Scientist: How does a binder grip a site where greasy helical side chains sit among arginines, beside an acidic loop? The target is a MarR family transcriptional regulator from Alcaligenaceae.

Its sequence is: MALELEMMQRVGRIYRTWARLFEAEVGIPGVRWRILLALGDEPVSQKQLVNSLDVDAATLTRHVKAMEKEGWVKRSMDPDDNRITNVLLTVEGKGFRAKTWHRRDAFLAKITIDLPEDEIHVLIATLDKIQARLCHVQFSL

The starting nanobody is: DVQLQESGGGLVQAGGSLRLSCAASGSFYNFYQAGWWRQAPGKEREFVARIAFTGFKLLADSVKGRFTISIDSAENTLALQMNRLKPEDTAVYYCFADTSPEYWGQGTQVTVSS

Backbone model:
């Protein structure tokens, strides 16, 4: 079992290092990046974002307000229910998302420069097997 | 340059099910989002569903509870499972993916008979 533990420890270190470096690279909290990725041309309610992003409503509202101040999003009342606050991505927000997405690609290229594509495919297949097994264990608990 | 190809359309009776698939020339993980729009004859194109890179899903109110959107990593396909189909769901369904720019498939016909 030592080899399996060693593998899982490496996966954990890679994820933690990636998360720290990505936030430092883009200059915003990860929650705001996930909001940008969730938004499109259709309105999304703050409640939908809370449920999907697994953050509390006050935390989500704080991030959305900060993003609105930056001009990346706009909030509005739903035309059919004024208790619902909808969030829309602005042109400026789309631009920031697109720029940040390309910076991520450049960063990924740096860390995979010595990894042949076929090795990456094998790794993905292996990680997918592990993930599927974890989901199976979860449903058995 | 990304190419998208829909499949799985056809004729089905009301109450039936269909599963649409969209294949891409590159990984669906290269897009912020991917999804489905539809257009009935004489109507404007209408949003159906999308899934973000992070797994966030949004469905139009008219299809909530009946349709499910997912990405199959192993086959690199975007899927739309359509259950309890109604005649109002009759339309051409288009696959959509966004990386700025946006890419669109050519569409697949879904016809729901009463």
């Amino acid at each position: 079992m030592a080899l399996e533990l060693e593998m899982m420890q490496r996966v954990g270190r890679i994820y933690r290092t990636w998360a720290r470096l990505f936030e430092a690279e883009v200059g915003i909290p990860g929650v705001r990046w996930r909001i940008l990725l969730a938004l499109g041309d259709e309105p999304v309610s703050q409640k939908q974002l809370v449920n999907s992003l697994d953050v509390d409503a006050a935390t989500l509202t704080r991030h959305v307000k900060a993003m609105e101040k930056e001009g990346w999003v706009k909030r509005s009342m739903d035309p059919d229910d004024n208790r619902i606050t909808n969030v829309l991505l602005t042109v400026e927000g789309k631009g920031f998302r697109a720029k940040t997405w390309h910076r991520r690609d450049a960063f990924l290229a740096k860390i995979t420069i010595d990894l042949p594509e076929d090795e990456i495919h094998v790794l993905i297949a292996t990680l997918d097997k592990i993930q599927a097994r974890l989901c199976h264990v979860q449903f058995s608990l | 340059d990304v190419q998208l190809q829909e499949s799985g359309g056809g004729l089905v009776q009301a109450g039936g099910s269909l599963r649409l698939s969209c294949a891409a020339s590159g990984s669906f993980y290269n897009f912020y989002q991917a999804g489905w729009w539809r257009q009935a004859p004489g109507k404007e194109r209408e949003f159906v569903a999308r899934i973000a890179f992070t797994g966030f899903k949004l469905l139009a109110d008219s299809v909530k509870g009946r349709f499910t959107i997912s990405i199959d990593s192993a086959e690199n396909t975007l899927a739309l499972q359509m259950n309890r189909l109604k005649p109002e769901d009759t339309a051409v369904y288009y696959c959509f993916a966004d990386t700025s720019p946006e890419y669109w498939g050519q569409g697949t016909q879904v016809t729901v008979s009463s």

Colleague: It faces both nonpolar and charged partners. The binder's Tyr32, Phe53, Thr54 and Phe56 lie against the helices, while its Arg50 and Asp98 form salt bridges with target Glu42 and Arg97, respectively. Numbering is sequential along each chain, not by an antibody scheme. All structures and outcomes here come from computation, not measurement.

Scientist: What happens with asparagine 30 to serine and glutamine 33 to asparagine in CDR1, plus threonine 99 to leucine in CDR3?

Colleague: Computed binding goes up, and this becomes the working design. Ser30 gives up a backbone hydrogen bond to target Trp101, and Asn33 still bonds to the target backbone at Leu37 but no longer at Leu39. However, where Thr99 only grazes the target, Leu99 rests on its Trp101. That nonpolar contact may outweigh the losses, though no replacement is isolated.

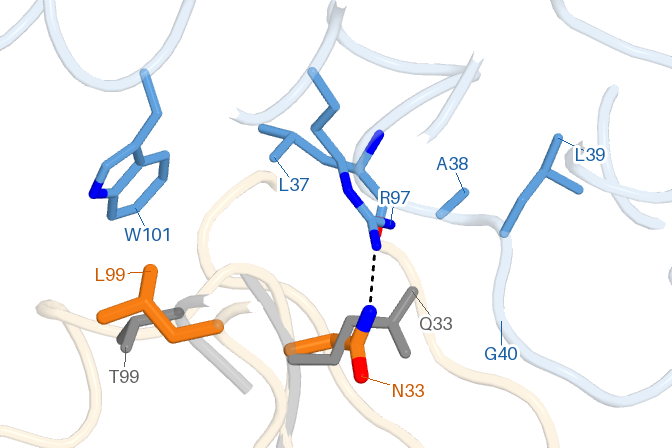
Glutamine 33 to asparagine and threonine 99 to leucine, old side chains gray and new orange, with target Leu37, Leu39 and Trp101 in blue. Only one of the repeated predictions is pictured each time, with dashes for its possible hydrogen bonds; the text follows the consensus of the predictions, so the two can differ.

Scientist: And phenylalanine 31 to isoleucine, tyrosine 32 to glycine and, in CDR2, glycine 55 to serine?

Colleague: Predicted affinity falls sharply. Positions 31 and 55 hardly engage the target, whereas Tyr32 covers target Leu37, Arg97 and Trp101. Glycine keeps none of that, so the missing ring is a likely cause.

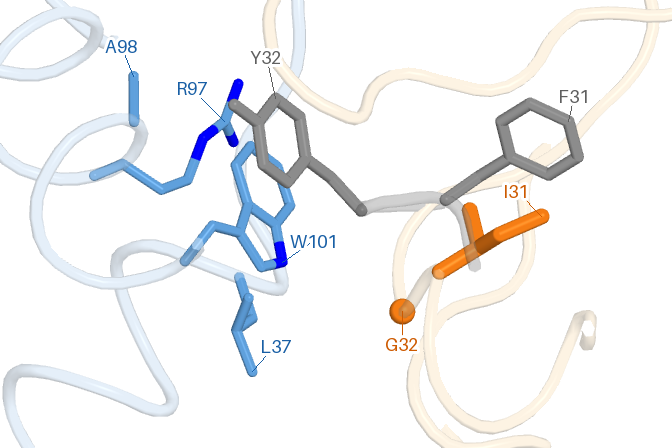
Tyrosine 32 to glycine and phenylalanine 31 to isoleucine, with target Leu37, Arg97 and Trp101.

Scientist: What about arginine 50 to lysine in CDR2, with leucine 99 to aspartate?

Colleague: The pair is predicted to bind worse. Lys50 preserves the salt bridge to target Glu42 and adds a hydrogen bond to the target backbone at Ala38, but Asp99 only brushes target Trp101. A carboxylate probably suits that aromatic surface less than leucine does.

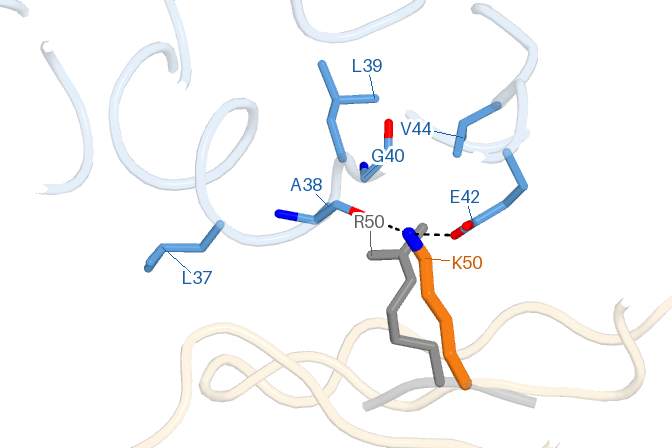
Arginine 50 to lysine, with target Ala38 and Glu42.

Scientist: Suppose the step is tyrosine 32 to serine, phenylalanine 56 to tyrosine and serine 100 to arginine.

Colleague: Computed binding goes far down, and no reliable arrangement of the complex emerges. The old contacts suggest possible reasons: serine removes the Tyr32 ring, Tyr56 brings a hydroxyl toward the target's nonpolar Ala38, Val44 and Leu49, and Arg100 adds positive charge near target Arg97.

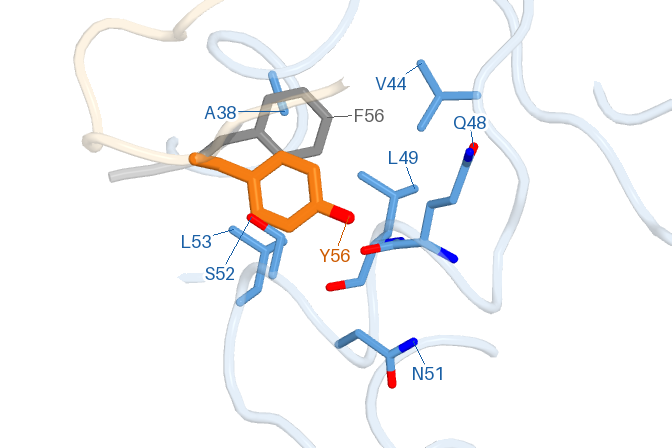
Phenylalanine 56 to tyrosine, laid onto the earlier pose, with target Ala38, Val44, Leu49 and Ser52.

Scientist: How does tyrosine 32 to tryptophan fare alongside arginine 50 to lysine?

Colleague: It is predicted to destabilize the complex greatly, leaving the binder's placement uncertain. Lys50 can reach target Glu42 in the earlier variant, so suspicion falls on the larger ring, which may not fit among target Leu37, Arg97 and Trp101.

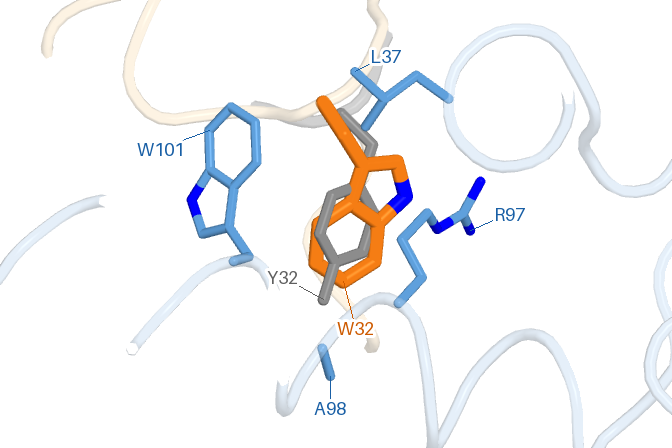
Tyrosine 32 to tryptophan, with target Leu37, Arg97 and Trp101.

Scientist: Take tyrosine 29 to isoleucine, serine 30 to phenylalanine and, in CDR2, phenylalanine 53 to tyrosine.

Colleague: Predicted affinity falls. Phe53 only skims target Arg104, whereas Tyr53 hydrogen-bonds to it and leans on target Leu37 and Trp101. Positions 29 and 30 stay marginal. The contacts don't explain this loss.

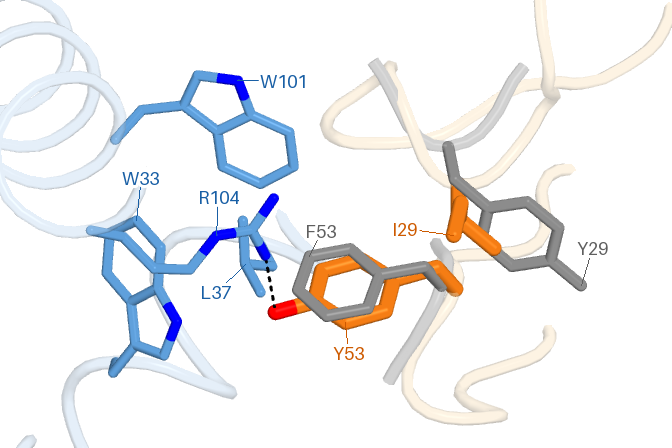
Phenylalanine 53 to tyrosine and tyrosine 29 to isoleucine, with target Leu37, Trp101 and Arg104.

Scientist: What of tyrosine 29 to serine with asparagine 33 to leucine?

Colleague: That variant is predicted to bind much worse, with no trustworthy pose. Leucine's side chain cannot reproduce Asn33's hydrogen bond to the backbone of target Leu37. Tyr29 scarcely meets target Trp101, but might help shape CDR1.

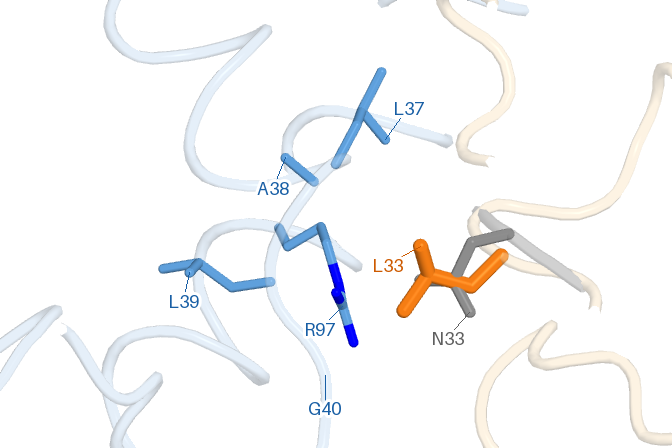
Asparagine 33 to leucine, laid onto the earlier pose, with target Leu37, Ala38 and Leu39.

Scientist: And tyrosine 29 to phenylalanine with serine 30 to glutamate?

Colleague: Computed binding goes down steeply, and the docking becomes uncertain. Both original residues merely graze target Trp101, so lost contacts explain little. A new charge beside that ring may be unfavorable.

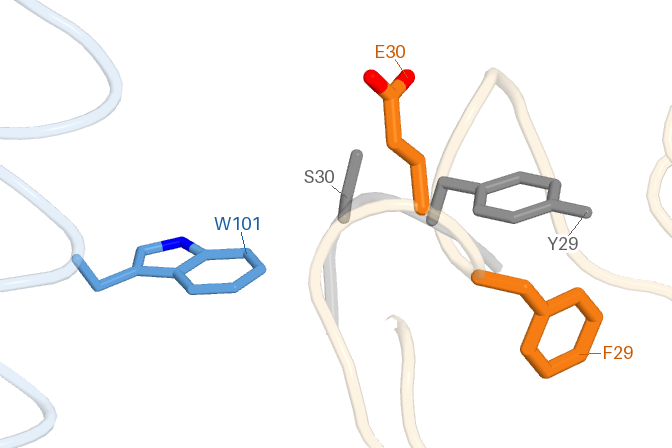
Serine 30 to glutamate and tyrosine 29 to phenylalanine, laid onto the earlier pose, with target Trp101.

Scientist: What follows from asparagine 33 to valine and leucine 99 to tyrosine?

Colleague: A large fall in predicted affinity, without a dependable structure. Valine lacks the amide that bonds to the backbone of target Leu37, and tyrosine may be too bulky for leucine's place on target Trp101. Either could be responsible.

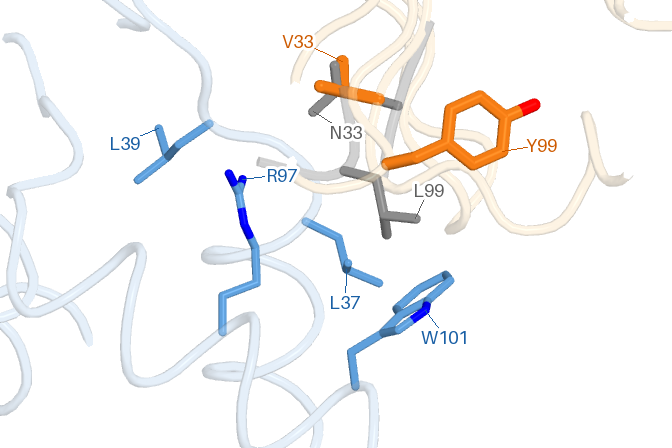
Asparagine 33 to valine and leucine 99 to tyrosine, laid onto the earlier pose, with target Leu37 and Trp101.

Scientist: How about tyrosine 32 to tryptophan together with phenylalanine 53 to tryptophan?

Colleague: They are predicted to destabilize the complex severely, and the new contacts are unresolved. Tyr32 sits against target Leu37, Arg97 and Trp101, while Phe53 is only lightly engaged. Both Trp32 variants fare badly, which fits crowding there, although neither tests it alone.

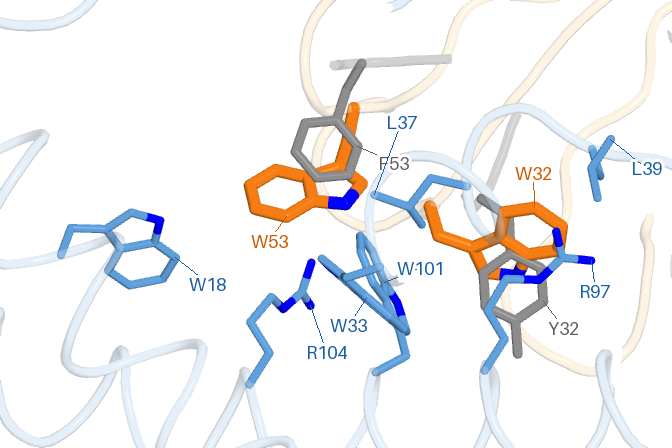
Tyrosine 32 to tryptophan and phenylalanine 53 to tryptophan, with target Leu37, Arg97, Trp101 and Arg104.

Scientist: Consider tyrosine 29 to phenylalanine, tyrosine 32 to methionine and alanine 52 to valine.

Colleague: Computed binding is about unchanged, so the working design still carries only the first step's replacements. The binder shifts: Phe29 and Met32 have no lasting contact, position 52 moves from target Leu37 to Ala38 and Ser52, and Phe53 settles on target Arg34 and Ala38. These new CDR2 contacts may compensate for losing Tyr32.

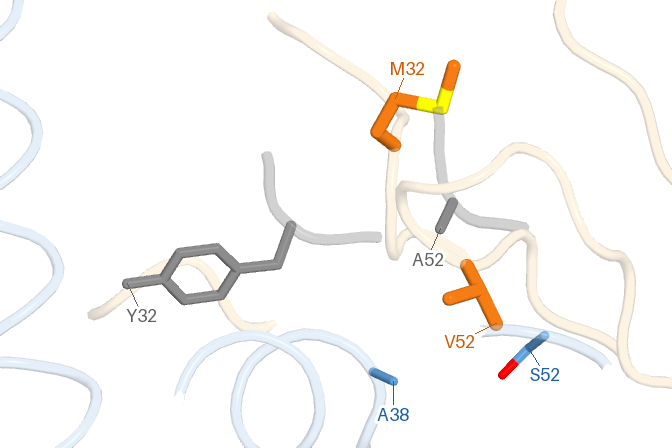
Tyrosine 32 to methionine and alanine 52 to valine, the old binder laid onto the new pose, with target Ala38 and Ser52.

Scientist: What do serine 30 to alanine, phenylalanine 31 to aspartate and lysine 57 to glycine do?

Colleague: The result is predicted to bind far worse and cannot be placed with confidence. Ser30 and Phe31 only brush target Trp101, as Lys57 does target Ser52, so the contacts offer no clear reason. Altered loop shape is one possibility.

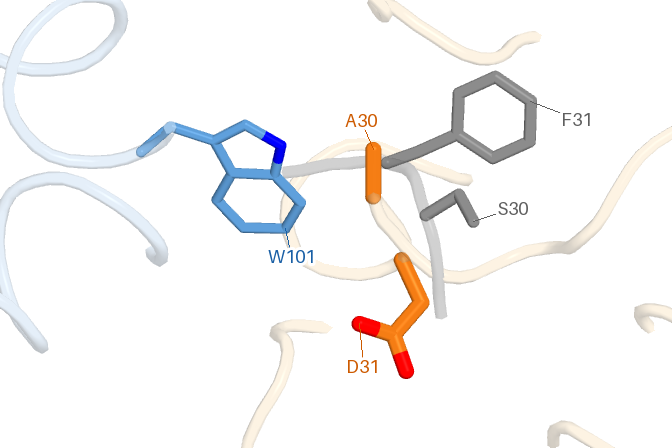
Phenylalanine 31 to aspartate and serine 30 to alanine, laid onto the earlier pose, with target Trp101.

Scientist: And phenylalanine 53 to valine with aspartate 98 to glutamate in CDR3?

Colleague: Predicted affinity rises, and both enter the working design. Val53 nestles against target Leu37 and Trp101, where Phe53 only skims Arg104. Glu98 keeps the salt bridge to target Arg97, though it nears the like-charged target Asp41. Binder Thr54 moves from target Arg34 to Leu37, and Phe56 gains target Gln48, while Tyr32 and Asn33 lose their hold on Leu37. The compact valine may seat CDR2 better, but the credit belongs to the pair.

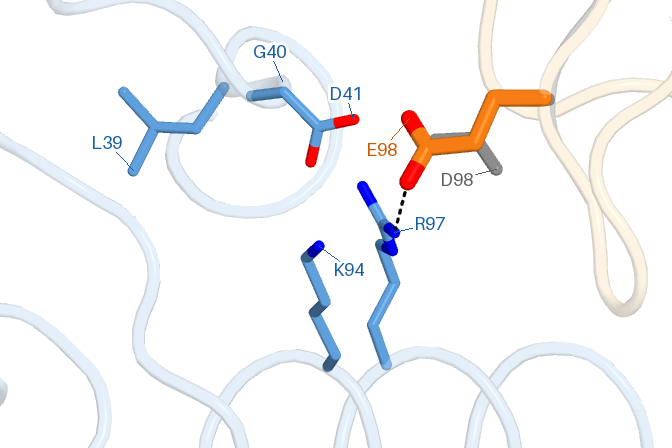
Aspartate 98 to glutamate, with target Asp41, Lys94 and Arg97.

Scientist: What about phenylalanine 31 to tyrosine, valine 53 to leucine and glutamate 102 to phenylalanine?

Colleague: Computed binding goes down a long way, with no credible pose. Removing Glu102's charge near target Asp41 should ease repulsion, yet any benefit is overwhelmed. Leucine may fit target Leu37 and Trp101 less well than valine, or phenylalanine may suit the polar surroundings poorly.

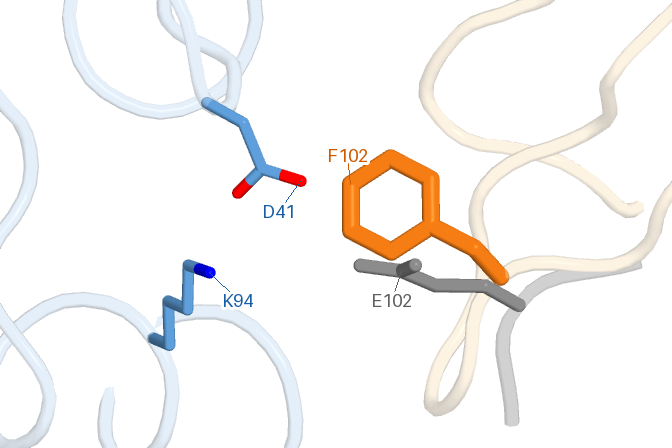
Glutamate 102 to phenylalanine, laid onto the earlier pose, with target Asp41 and Lys94.

Scientist: And threonine 54 to isoleucine with glutamate 102 to aspartate?

Colleague: This step is predicted to stabilize the complex, and both replacements are kept. Thr54 contacts target Leu37, while Ile54 spans Arg34, Leu37 and Ala38, plausibly burying more of that helix under hydrocarbon. Asp102 remains near target Asp41, and its contribution cannot be separated.

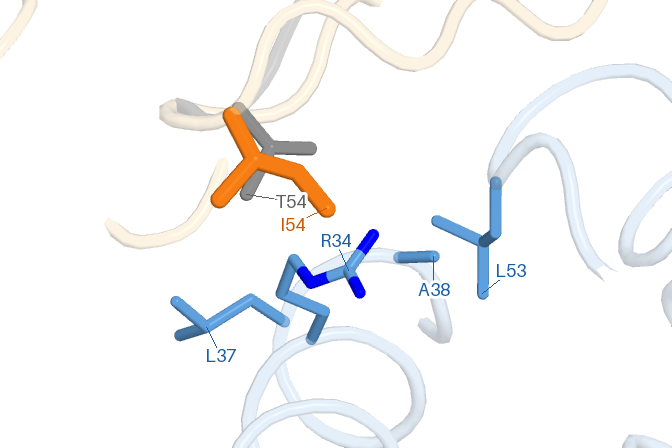
Threonine 54 to isoleucine, with target Arg34, Leu37 and Ala38.

Scientist: Which design comes out best overall?

Colleague: That one, carrying Ser30, Asn33, Val53, Ile54, Glu98, Leu99 and Asp102. It is predicted to bind far better than the start, with a confidently modelled interface.

Its sequence is: DVQLQESGGGLVQAGGSLRLSCAASGSFYSFYNAGWWRQAPGKEREFVARIAVIGFKLLADSVKGRFTISIDSAENTLALQMNRLKPEDTAVYYCFAELSPDYWGQGTQVTVSS

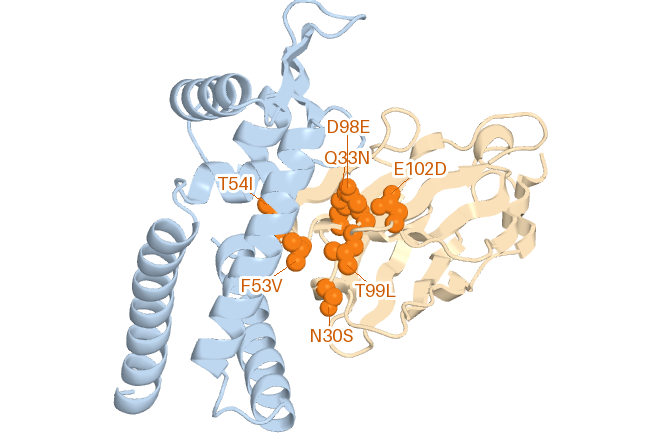
The final complex, target pale blue and binder pale orange, with side chains that differ from the start as orange spheres.

Scientist: So what does this target want from a binder?

Colleague: The predictions favor branched aliphatic side chains on the helices: binder Val53 and Ile54 around target Leu37, and Leu99 on target Trp101. They retain aromatic Tyr32 against target Arg97 and Trp101, and Phe56 against target Ala38, Val44, Gln48 and Ser52. A positive residue at binder position 50 pairs with target Glu42, and an acidic one at 98 with target Arg97.

They disfavor variants with glycine, serine or tryptophan at 32, aliphatic residues at 33, or new acids near target Trp101. Since every replacement comes with others, these preferences remain inferences.